Design review of a minibinder against the methyltransferase UbiE

The target is the ubiquinone biosynthesis methyltransferase UbiE from Actinomycetes, possibly a single domain of the full protein. The site combines a helical surface near the target's C-terminus, a polar stretch near its N-terminus and a neighbouring cluster of aromatic and other hydrophobic side chains.

Target sequence: MSETNEKAAQDPEVVLGELWQRNYDPTTRQIIEELPIRPHWRCLDVGAGLGSMSYWMAERVPQGSVLAVDTETRHLSGRGFSNLTVRQLDVTEADFEEESFDLILLRSVLAHLGDPEKVLEKAVEWLSPGGWVVAEDFYFLPSEDGPSALNRKVVDAYTGAAAQSGMDMRLGRRLPAMLARTGLDDVETRLRPLGPGQGDRENELMRRRMELQGHPLVENGLLTAEEIAEFNAGLDDPRSRDVTTLLFSVQGRRTT

Starting binder sequence: SELRRRFKALFKKIKDPAERLKFSFFYYRLKAYVEGTGAKITSKEFVKKAVKEFRTPKHMFRI

Folding the sequences together gives this model.
């Protein structure tokens, strides 16, 4: 076992990224499997992260191709797939050939952009007629009427930090209209409730996030270590179930 | 430790709460990486990484 592989596996960005993929990949796979995907499709995975959806798509399109792009590709590789190319780039600066993709995946990308509609407009141009966009992003519910004061405090602290970094914590709800406004047809929306008790994988991701990323919140006086510990301990208590977030998964088709 | 001491010194100089929070996320991410992998980092390397990360916004959050 190489020292590089052992160190990468202990990197908190990799640990959280793998938990994140494990939690959300089943939803993304189901949506893509419901499309008329063909073995020759050309796929673009924007914001590919650690690459799990790119690897999965590469298996599904053995006579096609997958282009995986991300601004950080340190943990992203072709992994031996002859039909998978990895490229470090910023999608807002990308200039792909028109009508060169049959599927474009934008998973947890648009919420980070200053002008997400502009990127969607470009994505439509990059699709061949009959091609699809799949976009997924989150909508964090207003927290004031949540059933747990502790859950509200913990989630608000983390989402507030994310919002201050420029992430649009409410973009998910706007995705259906955005896809339609950019000219996509057959727009369909799927929702997945998230939060404490919304699944073992959801709970595991929340627990590890606080274990690995809770300290900055404590250092800045937003939470106490005791509040984090109580939140994590409560994740397995059925009486503390909550819906704090909706995942919006939205597909649209370029007809012309 | 020296890494913690450098963090505290720089943290006190940052007045904007949002920037202090971003710096804290950087520090604790680096600390977790060092502790988990056994990597060694000098004070000079810490300053270089802090300047790079602080000047180049990164998406640090996984929702």
């Amino acid at each position: 076992m190489s020292e590089t592989n052992e160190k990468a596996a202990q990197d908190p960005e990799v640990v959280l990224g793998e938990l994140w993929q494990r939690n959300y990949d089943p939803t993304t796979r189901q949506i893509i499997e419901e499309l008329p995907i063909r073995p020759h499709w050309r796929c673009l995975d924007v914001g590919a992260g650690l690459g799990s959806m790119s690897y999965w798509m590469a298996e599904r399109v053995p006579q096609g191709s997958v282009l995986a792009v991300d601004t950080e590709t340190r943990h992203l590789s072709g992994r031996g797939f002859s039909n998978l190319t990895v490229r470090q780039l910023d999608v807002t600066e990308a200039d792909f050939e028109e009508e060169s993709f049959d599927l474009i995946l934008l998973r947890s990308v648009l919420a980070h952009l200053g002008d997400p509609e502009k990127v969607l407009e470009k994505a439509v141009e990059w699709l061949s007629p009959g091609g699809w966009v799949v976009a997924e992003d989150f909508y964090f519910l207003p927290s004031e009427d949540g059933p747990s004061a502790l859950n509200r405090k913990v989630v608000d602290a983390y989402t507030g930090a994310a919002a201050q970094s420029g992430m649009d914590m409410r973009l998910g709800r706007r995705l259906p209209a955005m896809l339609a406004r950019t000219g996509l047809d057959d727009v369909e929306t799927r929702l997945r409730p998230l939060g404490p008790g919304q699944g073992d994988r959801e709970n595991e991701l929340m627990r590890r996030r606080m274990e690995l990323q809770g300290h900055p919140l404590v250092e800045n006086g937003l939470l106490t270590a005791e509040e984090i510990a109580e939140f994590n301990a409560g994740l397995d208590d059925p009486r503390s179930r909550d819906v704090t977030t909706l995942l919006f998964s939205v597909q649209g088709r370029r007809t012309t | 430790s020296e890494l913690r001491r450098r963090f505290k010194a720089l943290f006190k100089k940052i007045k904007d709460p949002a920037e202090r929070l971003k710096f804290s996320f950087f520090y604790y991410r680096l600390k977790a990486y060092v502790e988990g992998t056994g990597a060694k980092i000098t004070s000079k390397e810490f300053v270089k990484k802090a300047v790079k990360e602080f000047r180049t916004p990164k998406h640090m959050f996984r929702i």

All structures and binding outcomes here are computed, and none is measured.

The binder has 63 residues in three helices, their connecting loops and a C-terminal tail. Target residues are always labelled as such, and all others belong to the binder. Helix 2 lays L21, S24, F25 and Y28 across the surface around target P216, then reaches the target's N-terminal stretch with R29, A32, Y33 and T37. Helix 1 brings R4, F7 and F11 against target E219. In the tail, F61 rests on target Y158, A161 and A162, and I63 on target F138, F140 and M167. Each trial is compared with the reference, the best design so far, which at first is the starting binder.

The A18K+Y33W variant's predicted affinity for the target is maintained. On helix 2, A18 only grazes target Q164, while lysine packs against it and makes a backbone hydrogen bond. Tryptophan at position 33 loses most of the tyrosine's contact with target D11. The gain and loss may cancel, or both may matter little.

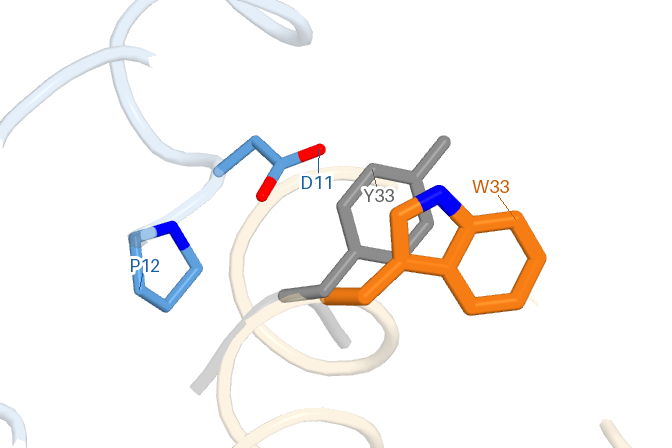
Y33W is shown near target D11 and P12, with the old side chain in gray, the new one in orange and target residues in blue. In every panel, a dashed line is a polar contact in that particular model; only those that persist from model to model count as bonds in the text.

H59Q+R62Q is likely a wash for predicted binding. Q59 still lies against target H112 but lacks the histidine's hydrogen bond. Position 62 shifts its packing from target W20 to target L16 and keeps its backbone hydrogen bonds to target Y158 and R209. Such bonds need no particular side chain, which may explain the tolerance.

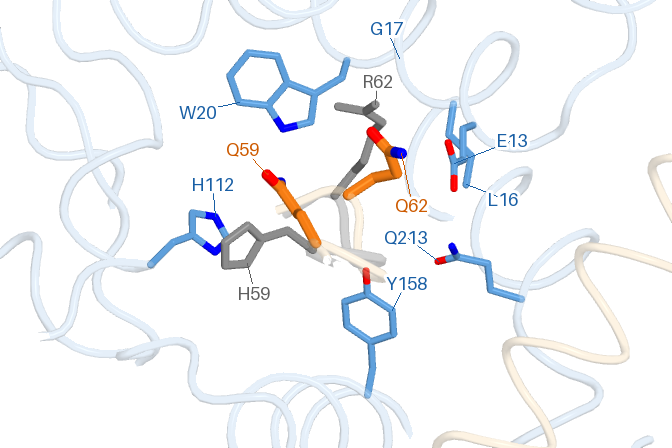
H59Q+R62Q is shown with target L16, W20, H112 and Y158.

Modelled binding after F25L+K58E is reduced. In the reference, F25 fits among target A161, Q213, P216 and L217, and K58 lies at the edge of target E72. The variant cannot be placed reliably, so its contacts are unknown. Leucine may cover the hydrophobic patch less fully than a ring, or glutamate may be repelled by the nearby acid.

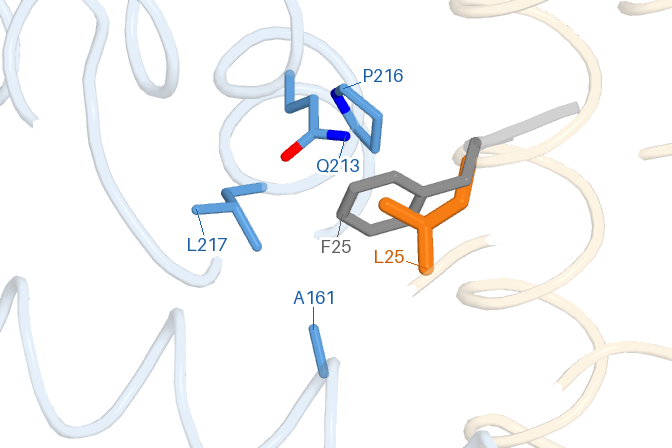
F25L is shown among target A161, Q213, P216 and L217.

The L21M+S24A variant is predicted to bind about as strongly as the reference. Methionine keeps the leucine's contacts with target A161, P216, N220 and L222 and also reaches target L217. Alanine stays against target P216 but cannot make the serine's hydrogen bond to target N220. That bond appears dispensable, at least with methionine at position 21.

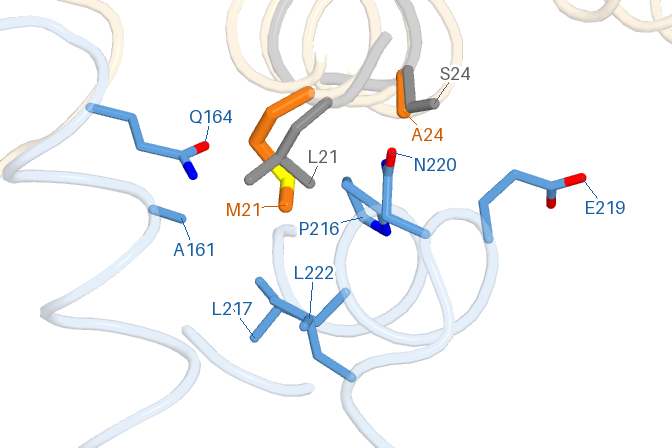
L21M+S24A is shown with target A161, P216, L217, N220 and L222.

Per the model, R20Y+Y33K greatly lowers affinity for the target. R20 only brushes target N220 in the reference, Y33 packs against target D11, and no dependable complex emerges for the variant. Since tryptophan is tolerated at position 33, a ring may suit that spot better than a flexible positive charge. The loss of R20 could equally be responsible, though its faint contact does not show why.

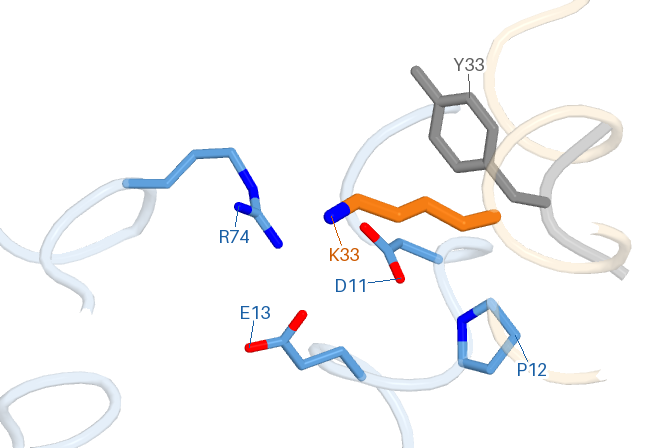
Y33K is shown near target D11, P12, E13 and R74.

Following K22R+I63R, the binder is expected to hold the target about as tightly as the reference does. Position 22 goes from no lasting contact to a glancing one with target Q164. R63 gives up the isoleucine's hydrophobic packing and its backbone hydrogen bonds to target Y24 and R209, and sits near the like charge of target R107. H59 and M60 also lose hydrogen bonds. These changes look costly, so the level outcome suggests that the tail's exact seating is not critical.

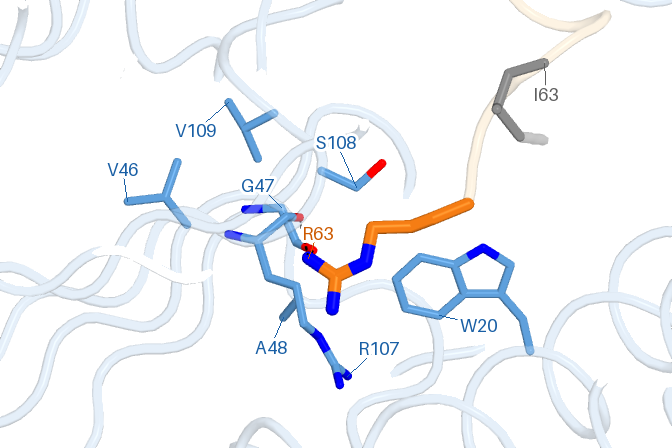
I63R is shown near target W20, R107 and S108, with the old binder laid onto the new pose.

The Y28I+M60G variant's computed affinity decreases, and its position on the target is uncertain. Y28 lies across target H215, P216 and E219 and hydrogen bonds to that glutamate, whereas isoleucine has neither the reach nor the hydroxyl. M60 makes a backbone hydrogen bond to target Q213, which glycine could keep, although it may loosen the tail. Either replacement could account for the loss.

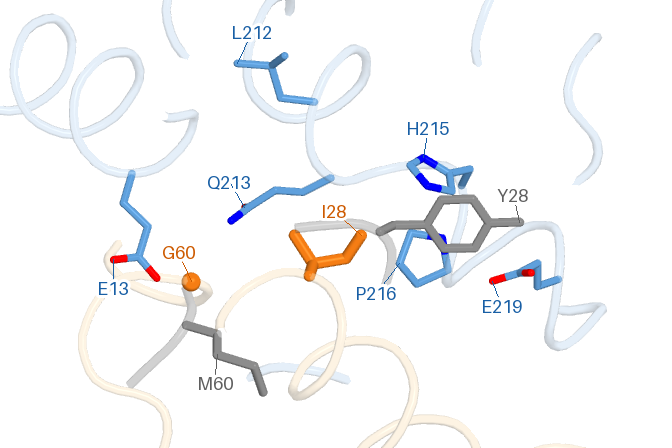
Y28I+M60G is shown with target Q213, H215, P216 and E219.

R20T+I63M is a predicted setback, with no trustworthy structure for the variant. Methionine is a conservative substitute for an isoleucine lying among target F138, F140 and M167, and even arginine is tolerated there. Suspicion therefore leans toward R20T. Arginine scarcely meets the target, but it may support helix 2 in a way that threonine does not.

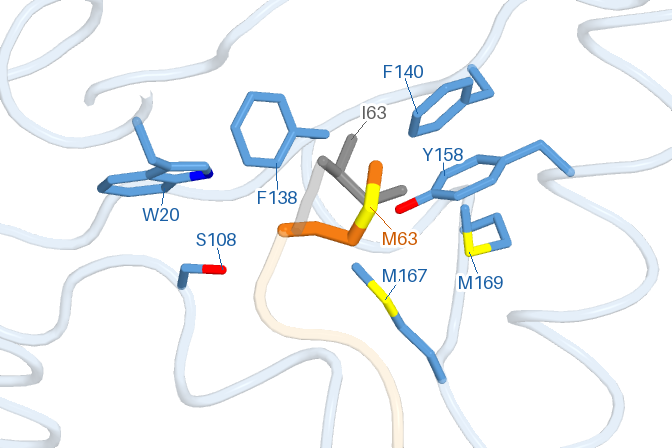
I63M is shown among target F138, F140, Y158 and M167.

Predicted binding after L21H+R29Y is sharply reduced, and the model settles on no clear arrangement. L21 occupies a largely nonpolar patch formed by target A161, P216 and L222, which accepts methionine but may suit a polar, rigid histidine poorly. Tyrosine at position 29 also removes a positive charge lying against target E13. The trial does not separate the two effects.

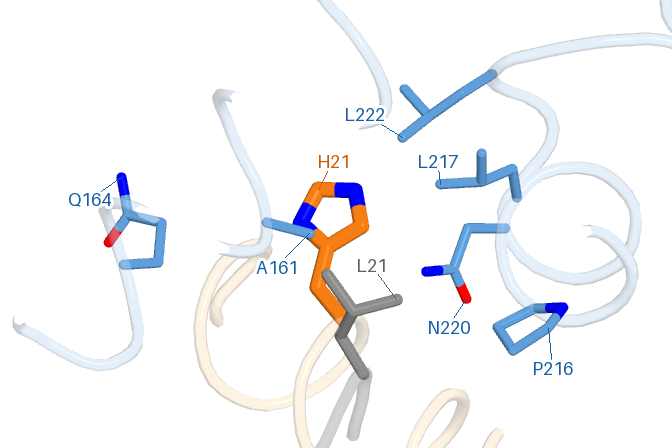
L21H is shown with target A161, P216, N220 and L222.

The F25Y+H59Q variant probably binds as strongly as the reference, according to the model. Tyrosine keeps a ring against target A161, Q213 and P216, and trades contact with target L217 for a hydrogen bond to the backbone of target Q213. Q59 leaves target H112 and only skims target T71. Set beside the leucine variant, this is consistent with a preference for an aromatic residue at position 25.

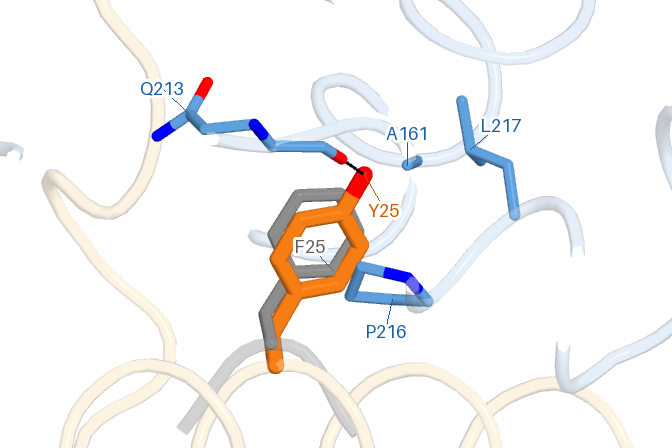
F25Y is shown among target A161, Q213, P216 and L217.

Per the model, I41L+P57A greatly boosts affinity, and the variant becomes the reference. Neither loop position has a lasting contact with the target before or after. Elsewhere, L21 gains a backbone hydrogen bond to target N220 and M60 settles against target A161 and S165, while F25 loses some packing and H59 its hydrogen bond. Removing proline may free the tail to sit better, or leucine may improve the loop after helix 2, but neither can be credited alone.

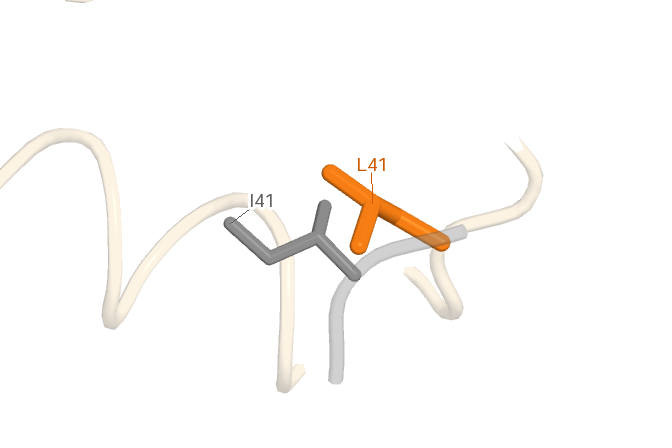
I41L is shown with no target residue close enough to be drawn.

Following R20E+I63E, the binder is expected to bind far less tightly, and its placement is unresolved. In the reference, I63 packs against target F138, Y158 and M167, where burying a carboxylate would probably be costly. R20E reverses a charge near target N220, next in sequence to the acidic target E219. Tyrosine, threonine and glutamate at position 20 all accompany losses, which suggests that the arginine matters, although it is never replaced alone.

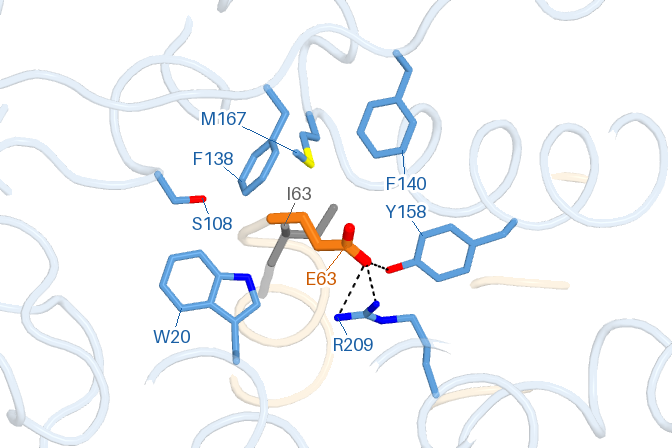
I63E is shown with target S108, F138, Y158 and M167.

The K12N+S43P variant's predicted affinity increases, and both replacements join I41L+P57A in the reference. Position 12 in helix 1 and position 43 in helix 3 stay clear of the target, and the only interface change is that T37 leaves target K7. The contacts do not explain the gain. Proline often fits at the start of a helix, so an effect on the binder's own fold is possible.

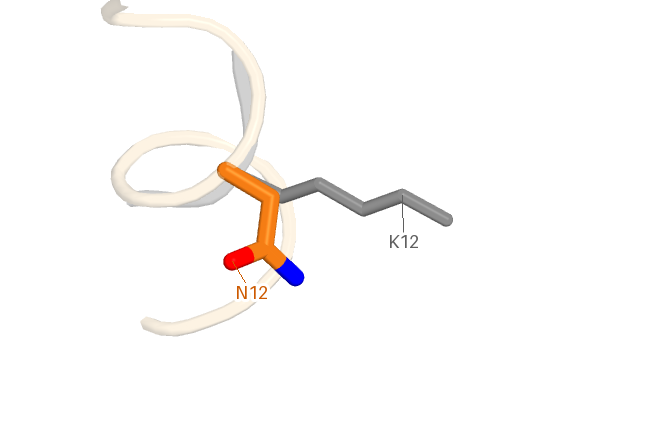
K12N is shown with no target residue within drawing range.

S24Q+A32Y is likely a large setback for modelled binding. Glutamine keeps the serine's contacts with target P216 and N220 and adds a hydrogen bond to target E219. Tyrosine packs against target L212, whereas alanine rests on target P12. Meanwhile, target E219 loses its salt bridges with R4 and K8 and its packing with F7. The bulkier side chains may push helix 1 away, at a cost the added hydrogen bond does not repay.

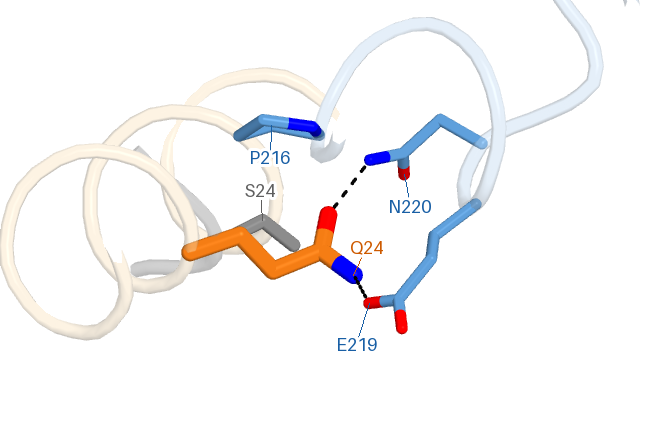
S24Q is shown beside target P216, E219 and N220.

Computed binding after R29L+H59F is reduced. R29 forms a salt bridge with target E13 in the reference, while leucine merely grazes target P12. Position 59 exchanges a faint contact with target H112 for packing against target S165. M60 loses its hold on target A161 and S165, and L21 leaves target L222. The missing charge pair or the displaced methionine may outweigh the backbone hydrogen bonds that R62 and I63 gain.

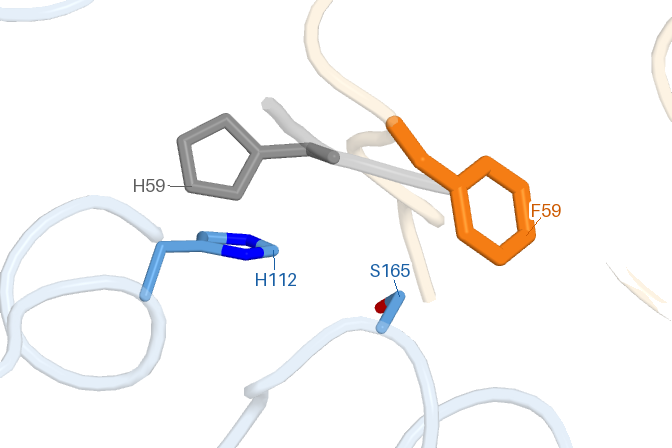
H59F is shown with target H112 and S165.

The L10E+F46I variant is predicted to bind more strongly, and it becomes the reference. Neither position, in helix 1 and helix 3 respectively, holds a contact with the target in either form. F25 regains its packing against target A161. A small adjustment among the binder's helices may seat helix 2 better, but the contacts offer no direct explanation.

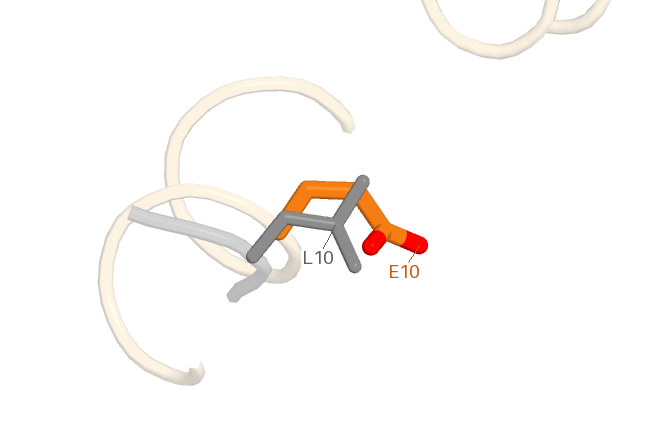
L10E is shown with no target residue near enough to appear.

Per the model, A18K+R62A probably does not alter affinity. Lysine again packs against target Q164 and makes a backbone hydrogen bond, again without a net benefit. Alanine drops the salt bridge that R62 makes with target D70 in the reference, and I63 loses contact with target M169. The salt bridge seems expendable, unless K18 compensates for it.

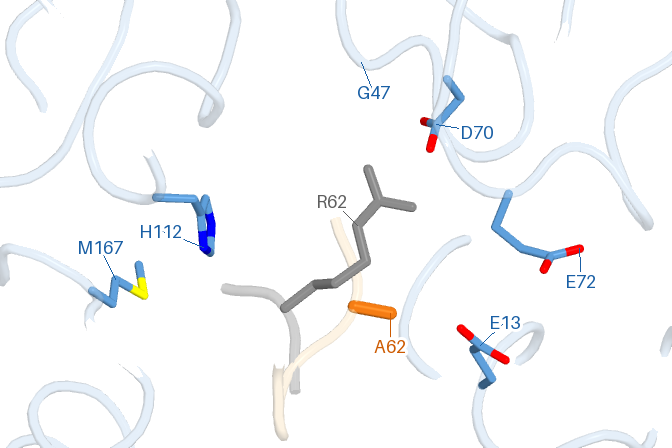
R62A is shown near target E13, D70, E72 and H112.

Following F11Q+M60V, the binder is expected to bind the target much less tightly. F11 packs against target E219 and N220, which glutamine hardly reaches. The shorter valine keeps the methionine's contact with target S165 but not with target A161. L21 also loses its backbone hydrogen bond to target N220 and F25 its packing against target Q213, though H59 gains a bond to the backbone of target H112. Thinner packing on either flank may unsettle the centre of the interface.

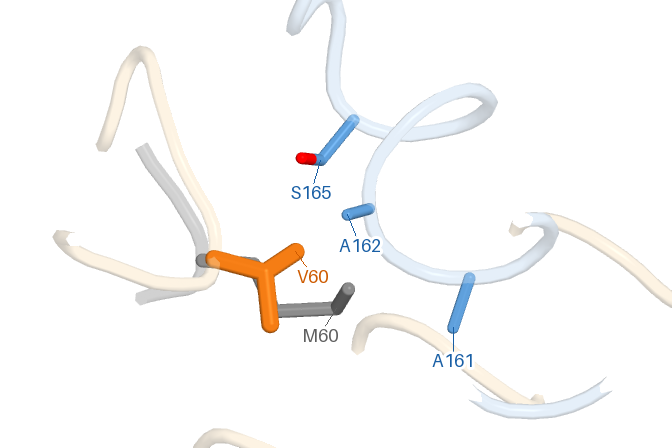
M60V is shown beside target A161, A162 and S165.

The best design overall carries L10E+K12N+I41L+S43P+F46I+P57A. It ranks far above the start in predicted binding, and its interface is modelled with confidence.

Final binder sequence: SELRRRFKAEFNKIKDPAERLKFSFFYYRLKAYVEGTGAKLTPKEIVKKAVKEFRTAKHMFRI

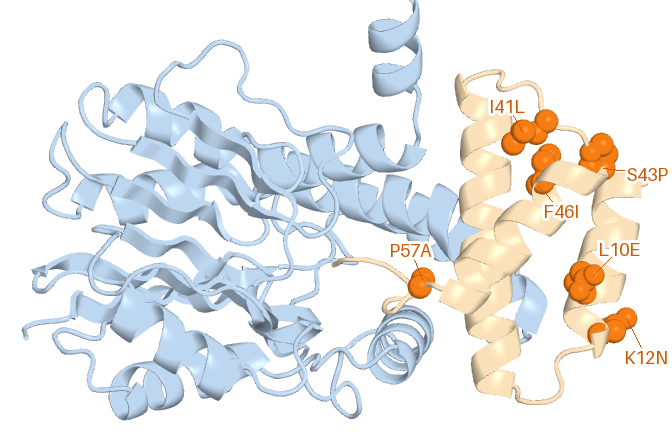
The final complex is shown with the target in pale blue, the binder in pale orange and the side chains that differ from the start as orange spheres.

The predictions favor a binder that covers the surface around target P216 with a leucine or methionine at position 21, a small residue at 24, an aromatic ring at 25 and a tyrosine at 28. Helix 1 should enclose target E219 with positive charges at 4 and 8 and phenylalanines at 7 and 11. Toward the target's N-terminus, the better designs keep arginine at 29, alanine at 32 and an aromatic residue at 33. In the tail, they keep hydrophobic M60 and F61 near target A161, while positions 59, 62 and 63 accept some polar replacements.

The predictions argue against bulk at 24 and 32, polar residues at 11 and 21, shorter side chains at 25, 28 and 60, acids at 58 and 63, and the loss of R20 or R29. Each warning is an inference from paired replacements. All the predicted gains come from positions without lasting target contacts, so the favored course is to preserve the binding face and vary the helices and loops that support it.